# Mutating an antibody Fv against a DUF2283 protein

The target is a DUF2283 domain-containing protein from Pseudomonadota.

Target sequence: MKTTYYPEDDILEIHLNDKPVAREVSYGWNLNVSYAADGGIREIVILEARESGLYPIATATERQAA

Starting Fv, with heavy (HC) and light (LC) chains each numbered sequentially: VH: QVQLQESGPGLVKPSETLSLTCAVSGHSSSSSRYLGWIRQPPGRGLEWIGSILRGHLSYTNPSLKSRATISVDTSKNQFSLKLNSVTAADTAVYYCARLSLKKRSLAYWGQGTLVTVSS VL: DIQLTQSPSFLSASVGDRVTIICRASQGFNYPLAWYQQKPGKAPKLLIYAEDNLNSGVPSRFSGSGSGTEFTLTISSLQPEDFATYYCQQHGILLETFGQGTKVEIK

This is the structural model for those sequences.
């Protein structure tokens, strides 16, 4: 998985694999999800990513009980 | 300021391939931008042909899907349309345009180029 | 997909008239709607973006409104330079749809 942010256009791209695109689904005006033939997500593209609060990405790992 | 200029042959024979390029100047990283081709048959309305985002994410009008190819050559800062197997119905003024993400609309248009499909 | 239908398709008006053009979307997809003006032999020019925002350099007699499935472009006092064809357009991330156009001519 590779995440690329394009600051000039405020675009966040989340690339999961290089399989051929089988279909795409848009959610609202600024979110596109592409799928491979096996039904897995291939890529997510987000416009206005910083403006929407989706960039920068913060990650956290749930602490496991000892 | 963004400037767009279409170019290509003004006359194409039936069954051949229509090829157009759009030169983008100003803030001109085509691979980071949303670009589209629109056409207008004489005396008719605007028809979206297809769009490309960042040089690889693209979508083409279903009515033209099997015939139209849109591409970007970032080394030449060129945005291209190829339309195969043309007929007289493909005679139109062809525009390239660029989305302004701030305005969420096609804020920048080329001047258009007439392509006539005729023997 | 979205279909945009403009009404009227053709309008004859006099200088000074108030003109209203309606754009109806087949579905209410919260996609931004823009209005364009096109004069003969020229490229379309952006007038209104995101329903009601006036583009830079556009006279204040132009205004836009609407939401959901119905949108309007209003010219409060028609001027000689406003005789043109007007298009509405909705824009998804990769999908663009234009209305069929409204031609405004001199009465």
């Amino acid at each position: 998985m590779k995440t690329t942010y394009y600051p000039e256009d405020d675009i966040l791209e989340i690339h999961l694999n290089d399989k051929p695109v089988a279909r795409e689904v848009s959610y609202g005006w600024n979110l596109n999800v592409s799928y491979a033939a096996d039904g897995g997500i291939r890529e997510i593209v987000i416009l206005e990513a910083r403006e929407s609060g989706l960039y920068p990405i913060a990650t956290a790992t749930e602490r496991q009980a000892a | 300021q963004v400037q767009l200029q279409e170019s290509g042959p003004g006359l194409v024979k039936p069954s051949e391939t229509l090829s157009l390029t759009c030169a983008v100047s100003g803030h001109s990283s085509s691979s980071s931008r949303y670009l589209g081709w629109i056409r207008q048959p004489p005396g008719r309305g605007l028809e979206w042909i297809g769009s490309i985002l960042r040089g690889h994410l693209s979508y083409t009008n279903p009515s033209l899907k099997s015939r139209a190819t849109i591409s970007v050559d970032t080394s030449k800062n060129q945005f291209s349309l190829k339309l195969n197997s043309v007929t007289a119905a493909d005679t139109a003024v062809y525009y390239c345009a660029r989305l302004s993400l701030k305005k969420r609309s096609l804020a920048y248009w080329g001047q258009g180029t007439l392509v006539t499909v005729s023997s | 997909d979205i279909q945009l239908t403009q009404s009227p398709s053709f309008l004859s008006a006099s200088v000074g008239d108030r003109v209203t053009i309606i754009c109806r979307a087949s579905q209410g997809f919260n996609y931004p709607l823009a209005w364009y003006q096109q004069k003969p032999g020229k490229a379309p020019k952006l007038l209104i973006y995101a329903e009601d925002n006036l583009n830079s350099g556009v006279p204040s007699r132009f205004s836009g409104s609407g939401s959901g499935t119905e949108f309007t472009l209003t010219i409060s006092s028609l001027q000689p330079e406003d005789f043109a064809t007007y298009y509405c357009q909705q824009h998804g991330i990769l999908l663009e749809t234009f209305g069929q156009g409204t031609k405004v001519e001199i009465k």

All structures and binding outcomes here are computed, and none has been checked by experiment.

## Step 1: HC L57Y and HC R104K

These two mutations leave predicted binding about the same, so the starting design remains the current lead. In it, HC Leu57 rests on the target's Val45, while HC Arg104 lies against target Trp29 and forms a salt bridge with Glu48. The variant cannot be placed reliably, so its contacts are unknown.

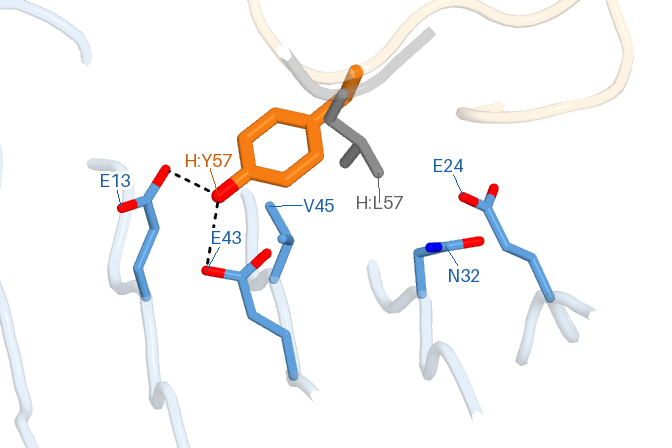
HC L57Y near target Glu13, Glu43 and Val45, with the old side chain gray, the new one orange and target residues blue. Here and below, any dashes link polar atoms that lie close in one sampled model; some don't hold up in repeat predictions, and the text doesn't count them.

## Step 2: HC R104K, LC H91Q and LC I93Y

This combination is predicted to improve binding and becomes the current lead. HC Lys104 keeps arginine's contacts with Trp29 and Glu48, and LC Gln91 only grazes Trp29, as histidine did.

LC Tyr93 still covers the target's Asn32, Val45 and Leu47, but gives up isoleucine's contact with Leu31 and its backbone hydrogen bond to Trp29. HC Arg33 also loses its salt bridge to Glu8. An aromatic ring may suit this strand surface, but the contacts alone don't explain the gain.

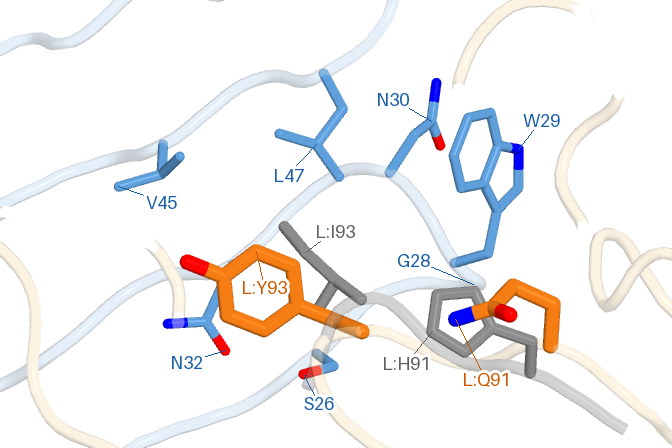
LC I93Y and LC H91Q beside target Trp29, Asn32, Val45 and Leu47.

## Step 3: HC R33E, HC L53F and LC Y93D

The variant is predicted to bind far worse and is discarded. Without a trustworthy pose, any explanation is inference. HC Glu33 puts a negative charge near the target's Asp9, and LC Asp93 replaces a ring that covered hydrophobic Val45 and Leu47. HC Phe53 adds bulk where leucine only brushed the target.

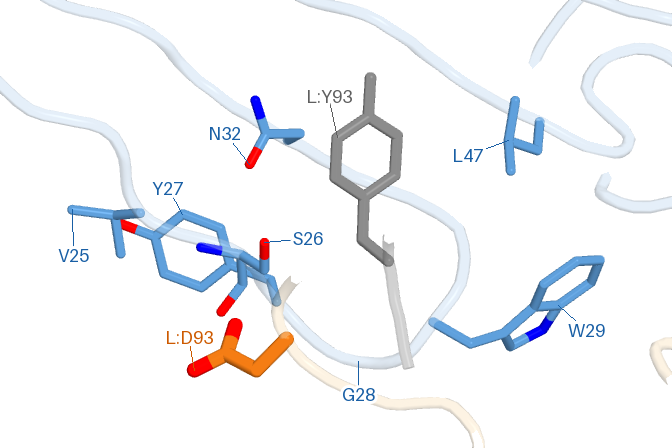
LC Y93D, with the variant laid onto the earlier pose, near target Trp29, Asn32 and Leu47.

## Step 4: HC L57F, LC N30R and LC P32N

Predicted binding is essentially unchanged, and the current lead stays. HC Phe57 trades leucine's contact with the target's Val21 for Tyr6, Ile11, Glu13 and Val45. LC Arg30 gains a backbone hydrogen bond to Trp29 where asparagine had no lasting contact. However, LC Asn32 loses most of proline's hold on Trp29, and HC Leu101 leaves Ile11, so gains and losses may cancel.

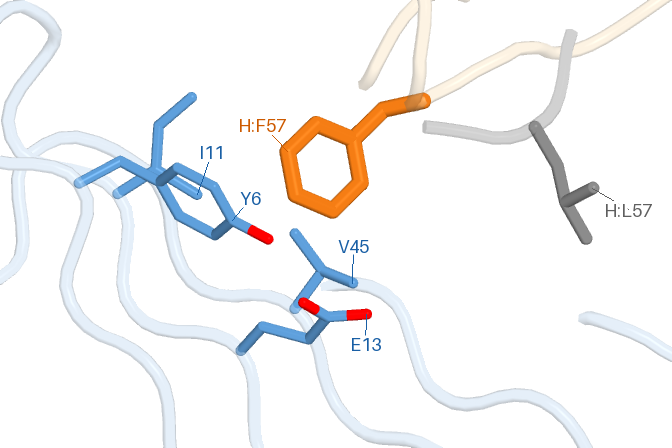
HC L57F, with the old binder laid onto the new pose, among target Tyr6, Ile11, Glu13 and Val45.

## Step 5: HC S31N and HC K104I

Together these are predicted to impair binding, and both are dropped. HC Ser31 had no stable contact to lose, whereas HC Lys104 touched Trp29 and paired with Glu48. Isoleucine cannot form that salt bridge, a plausible cause, though the variant's pose is too uncertain to confirm it.

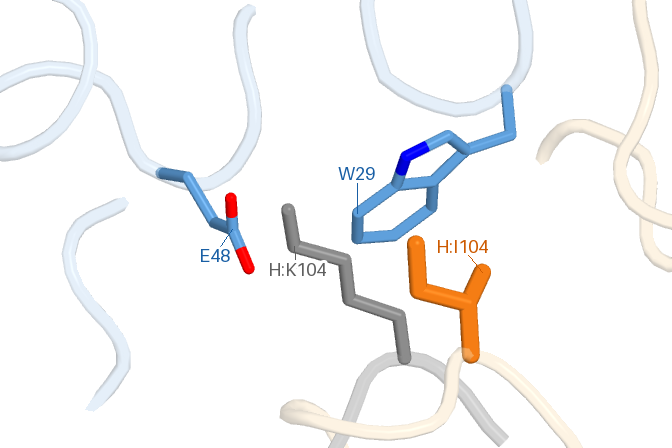
HC K104I beside target Trp29 and Glu48.

## Step 6: HC R33F, HC K104N and LC N30H

This set is predicted to bind much worse and is rejected. Again there is no dependable pose. The HC mutations remove positive charge near the target's Asp9 and Glu48, which probably matters more than replacing LC Asn30, a residue without a consistent contact.

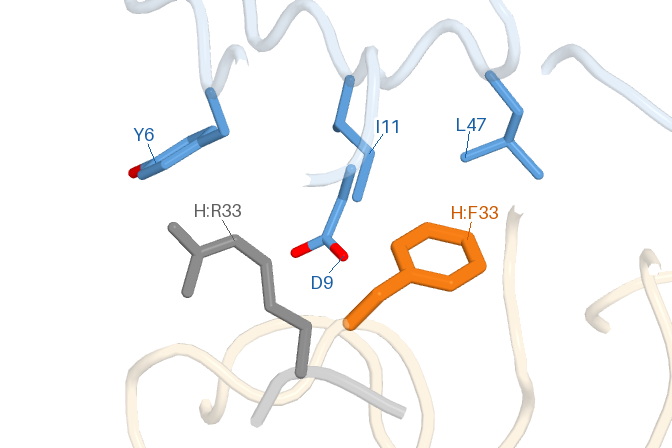
HC R33F near target Tyr6, Asp9, Ile11 and Leu47.

## Step 7: HC L101F, LC F29Y and LC Y93K

These mutations are predicted to impair binding, so the current lead holds. HC Leu101 sat among the target's Asp9, Ile11, Trp29 and Leu47, where phenylalanine may be too large. LC Lys93 would bring a charge to the Val45 and Leu47 patch, while LC Phe29 was not engaging the target. The new pose is unresolved, leaving these explanations tentative.

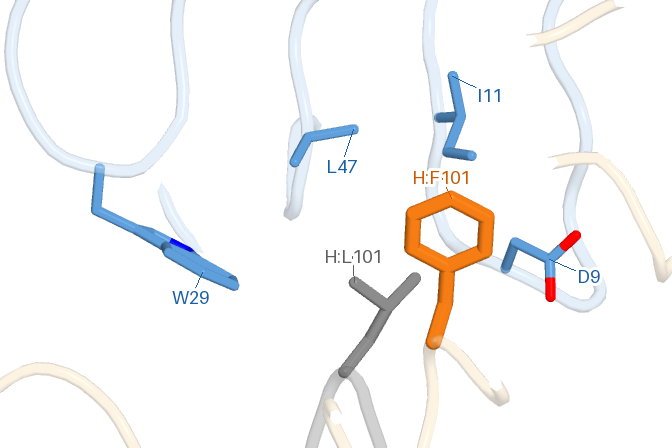
HC L101F among target Asp9, Ile11, Trp29 and Leu47.

## Step 8: HC H56R and HC L57Y

The pair is predicted to bind better and takes over as the current lead. HC His56 hydrogen-bonded to the target's Glu13 and Glu43. Arginine turns those links into salt bridges and adds a hydrogen bond to Tyr6. HC Tyr57 leaves leucine's spot by Val21 to lie against Val45 and hydrogen-bond to the same glutamates.

A positive charge beside a polar ring seems well matched to these acidic strands. L57Y brought no gain in step 1, so it may depend on its new neighbor.

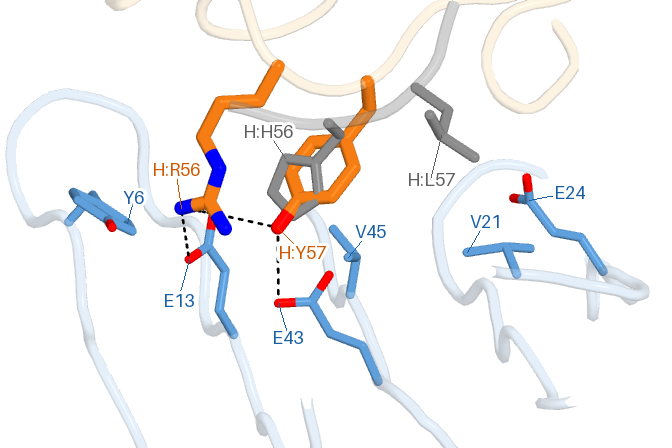
HC H56R and HC L57Y facing target Tyr6, Glu13, Glu43 and Val45.

## Step 9: HC S32R and LC Y93F

Predicted binding holds about level, and neither mutation is kept. LC Phe93 retains tyrosine's contacts and adds the target's Trp29 and Asn30. HC Arg32 finds no regular partner where serine skimmed Glu8 and Asp9. Meanwhile, LC Tyr31 slips off Trp29 and HC Leu53 off Ile11, perhaps offsetting the additions.

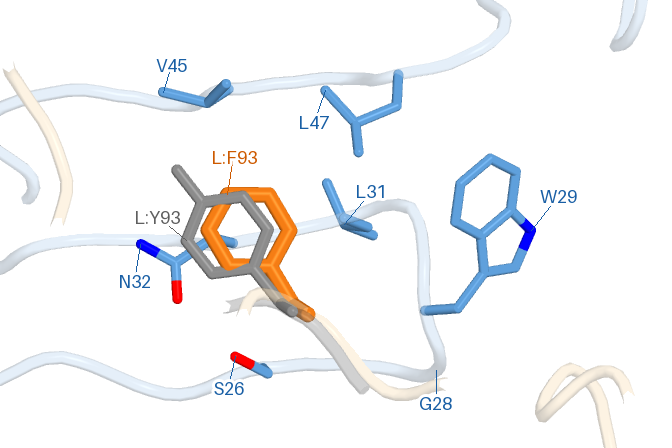
LC Y93F near target Trp29, Asn32, Val45 and Leu47.

## Step 10: HC R54L, HC L101I and LC Y93F

These three are predicted to improve binding, giving a new current lead. HC Leu54 gives up arginine's salt bridge to the target's Asp9 but stays against Tyr6 and Ile11. HC Ile101 keeps Trp29 and trades leucine's Asp9 contact for Ile11 and Leu47. LC Phe93 again adds Trp29 and Asn30, while HC Tyr34 and HC Leu53 now reach Leu47.

The likely theme is better coverage of the target's hydrophobic residues. Since Y93F gave no net gain in step 9, the HC mutations may well contribute.

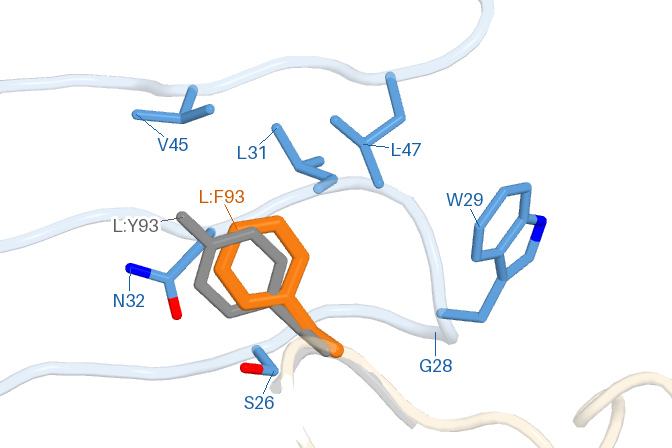
LC Y93F against target Trp29, Asn32, Val45 and Leu47.

## Step 11: HC R33N and HC L54F

The variant is predicted to bind worse and is set aside. HC Asn33 touches the target's Asp9 as lightly as arginine did, but without a complementary charge. HC Phe54 meets Tyr6 and Ile11 just as leucine did, and neighboring HC Leu53 loses Leu47. Either lost charge or added bulk could be responsible.

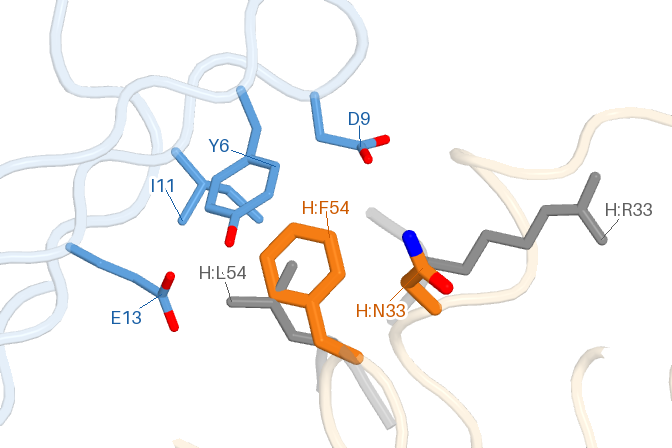
HC L54F and HC R33N near target Tyr6, Asp9, Ile11 and Glu13.

## Step 12: HC R56Y and LC G92L

This pair is predicted to impair binding and is not adopted. HC Tyr56 loses arginine's hydrogen bond to Tyr6 and its salt bridge to Glu13, with nothing in return. LC Leu92 reaches the target's Ser26 and Gly28, where glycine only brushed Trp29. Next door, LC Phe93 exchanges its packing against Trp29 for a backbone hydrogen bond, and HC Tyr34 leaves Leu47.

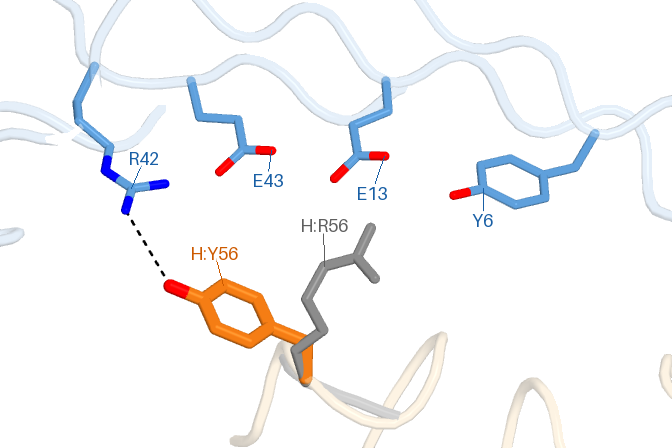
HC R56Y near target Tyr6, Glu13 and Glu43.

## Step 13: HC S28R, HC S29R and LC Y31L

The result is predicted to bind better and becomes the current lead. HC Arg28 loses serine's contact with the target's Glu8, and HC Arg29 remains only marginally in touch with it. LC Leu31 covers Gly28 and Trp29 as tyrosine did, and HC Leu54 picks up Glu13.

These shifts hardly explain the gain. Longer-range attraction between the arginines and the acidic loop holding Glu8 and Asp9 is one possibility.

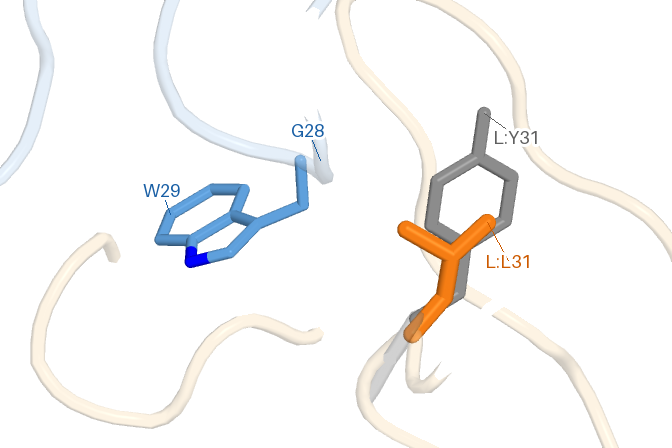
LC Y31L against target Gly28 and Trp29.

## Step 14: HC K102G and LC G92L

These mutations are predicted to impair binding, and both are left out. HC Lys102 had no persistent contact, and glycine only grazes the target's Glu48. LC Leu92 again meets Ser26 and Gly28, but HC Tyr34 and HC Leu53 both lose Leu47. The HC Tyr34 loss also occurred in step 12, suggesting that a side chain at LC 92 nudges the interface out of place.

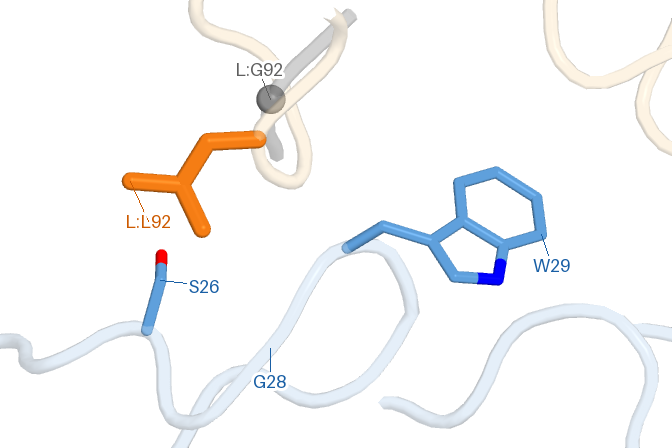
LC G92L beside target Ser26, Gly28 and Trp29.

## Step 15: HC S32R, HC K102G and LC D52T

The variant is predicted to bind worse, so the current lead stands. HC Arg32 reaches the target's Tyr6 where serine made no firm contact, HC Gly102 again skims Glu48, and LC 52 stays uninvolved. HC Arg33 gains a salt bridge to Glu8, but HC Leu54 loses Glu13 and LC Gln91 loses Trp29. K102G is shared with step 14 and may loosen its loop, though it is never tested alone.

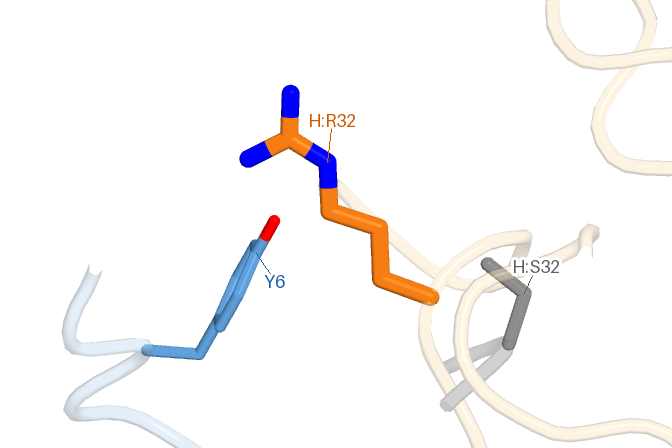
HC S32R near target Tyr6, with the old binder laid onto the new pose.

## What this target wants

The best design comes from step 13. It carries HC S28R, S29R, R54L, H56R, L57Y, L101I and R104K, with LC Y31L, H91Q and I93F. It is predicted to bind far better than the start, with moderate confidence in the modelled interface.

Final sequence: VH: QVQLQESGPGLVKPSETLSLTCAVSGHRRSSSRYLGWIRQPPGRGLEWIGSILLGRYSYTNPSLKSRATISVDTSKNQFSLKLNSVTAADTAVYYCARLSIKKKSLAYWGQGTLVTVSS VL: DIQLTQSPSFLSASVGDRVTIICRASQGFNLPLAWYQQKPGKAPKLLIYAEDNLNSGVPSRFSGSGSGTEFTLTISSLQPEDFATYYCQQQGFLLETFGQGTKVEIK

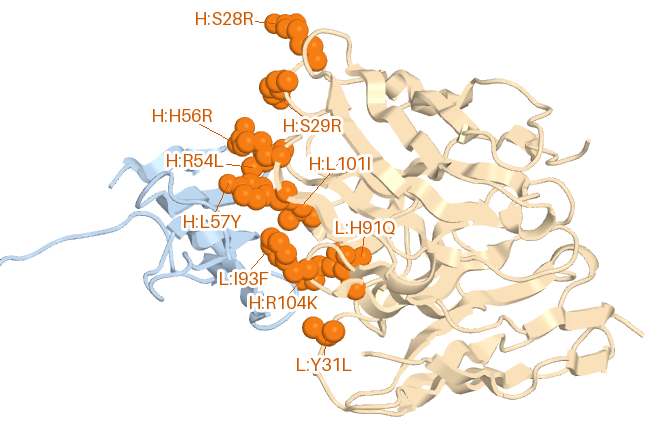
The final complex, with the target pale blue, the binder pale orange and side chains that differ from the start as orange spheres.

The predictions favor hydrophobic cover for the target's Ile11, Val45, Leu47 and loop residue Trp29. That means an uncharged aromatic ring at LC 93 and aliphatic side chains at HC 53, 54 and 101. HC Tyr34 adds to the cover on Leu47, and HC Leu99, LC Leu31, LC Pro32 and LC Gln91 help enclose Trp29.

Around that patch, they favor partners for the target's acids: HC Arg33 and HC Arg98 for Asp9, HC Arg56 for Glu13, HC Tyr57 for Glu13 and Glu43, and HC Lys104 for Glu48.

They disfavor removing positive charge at HC 33, 56, 102 or 104, putting a charge at LC 93, placing phenylalanine at HC 53, 54 or 101, and replacing LC Gly92 with leucine. Because mutations always come in groups here, each single-position preference remains an inference.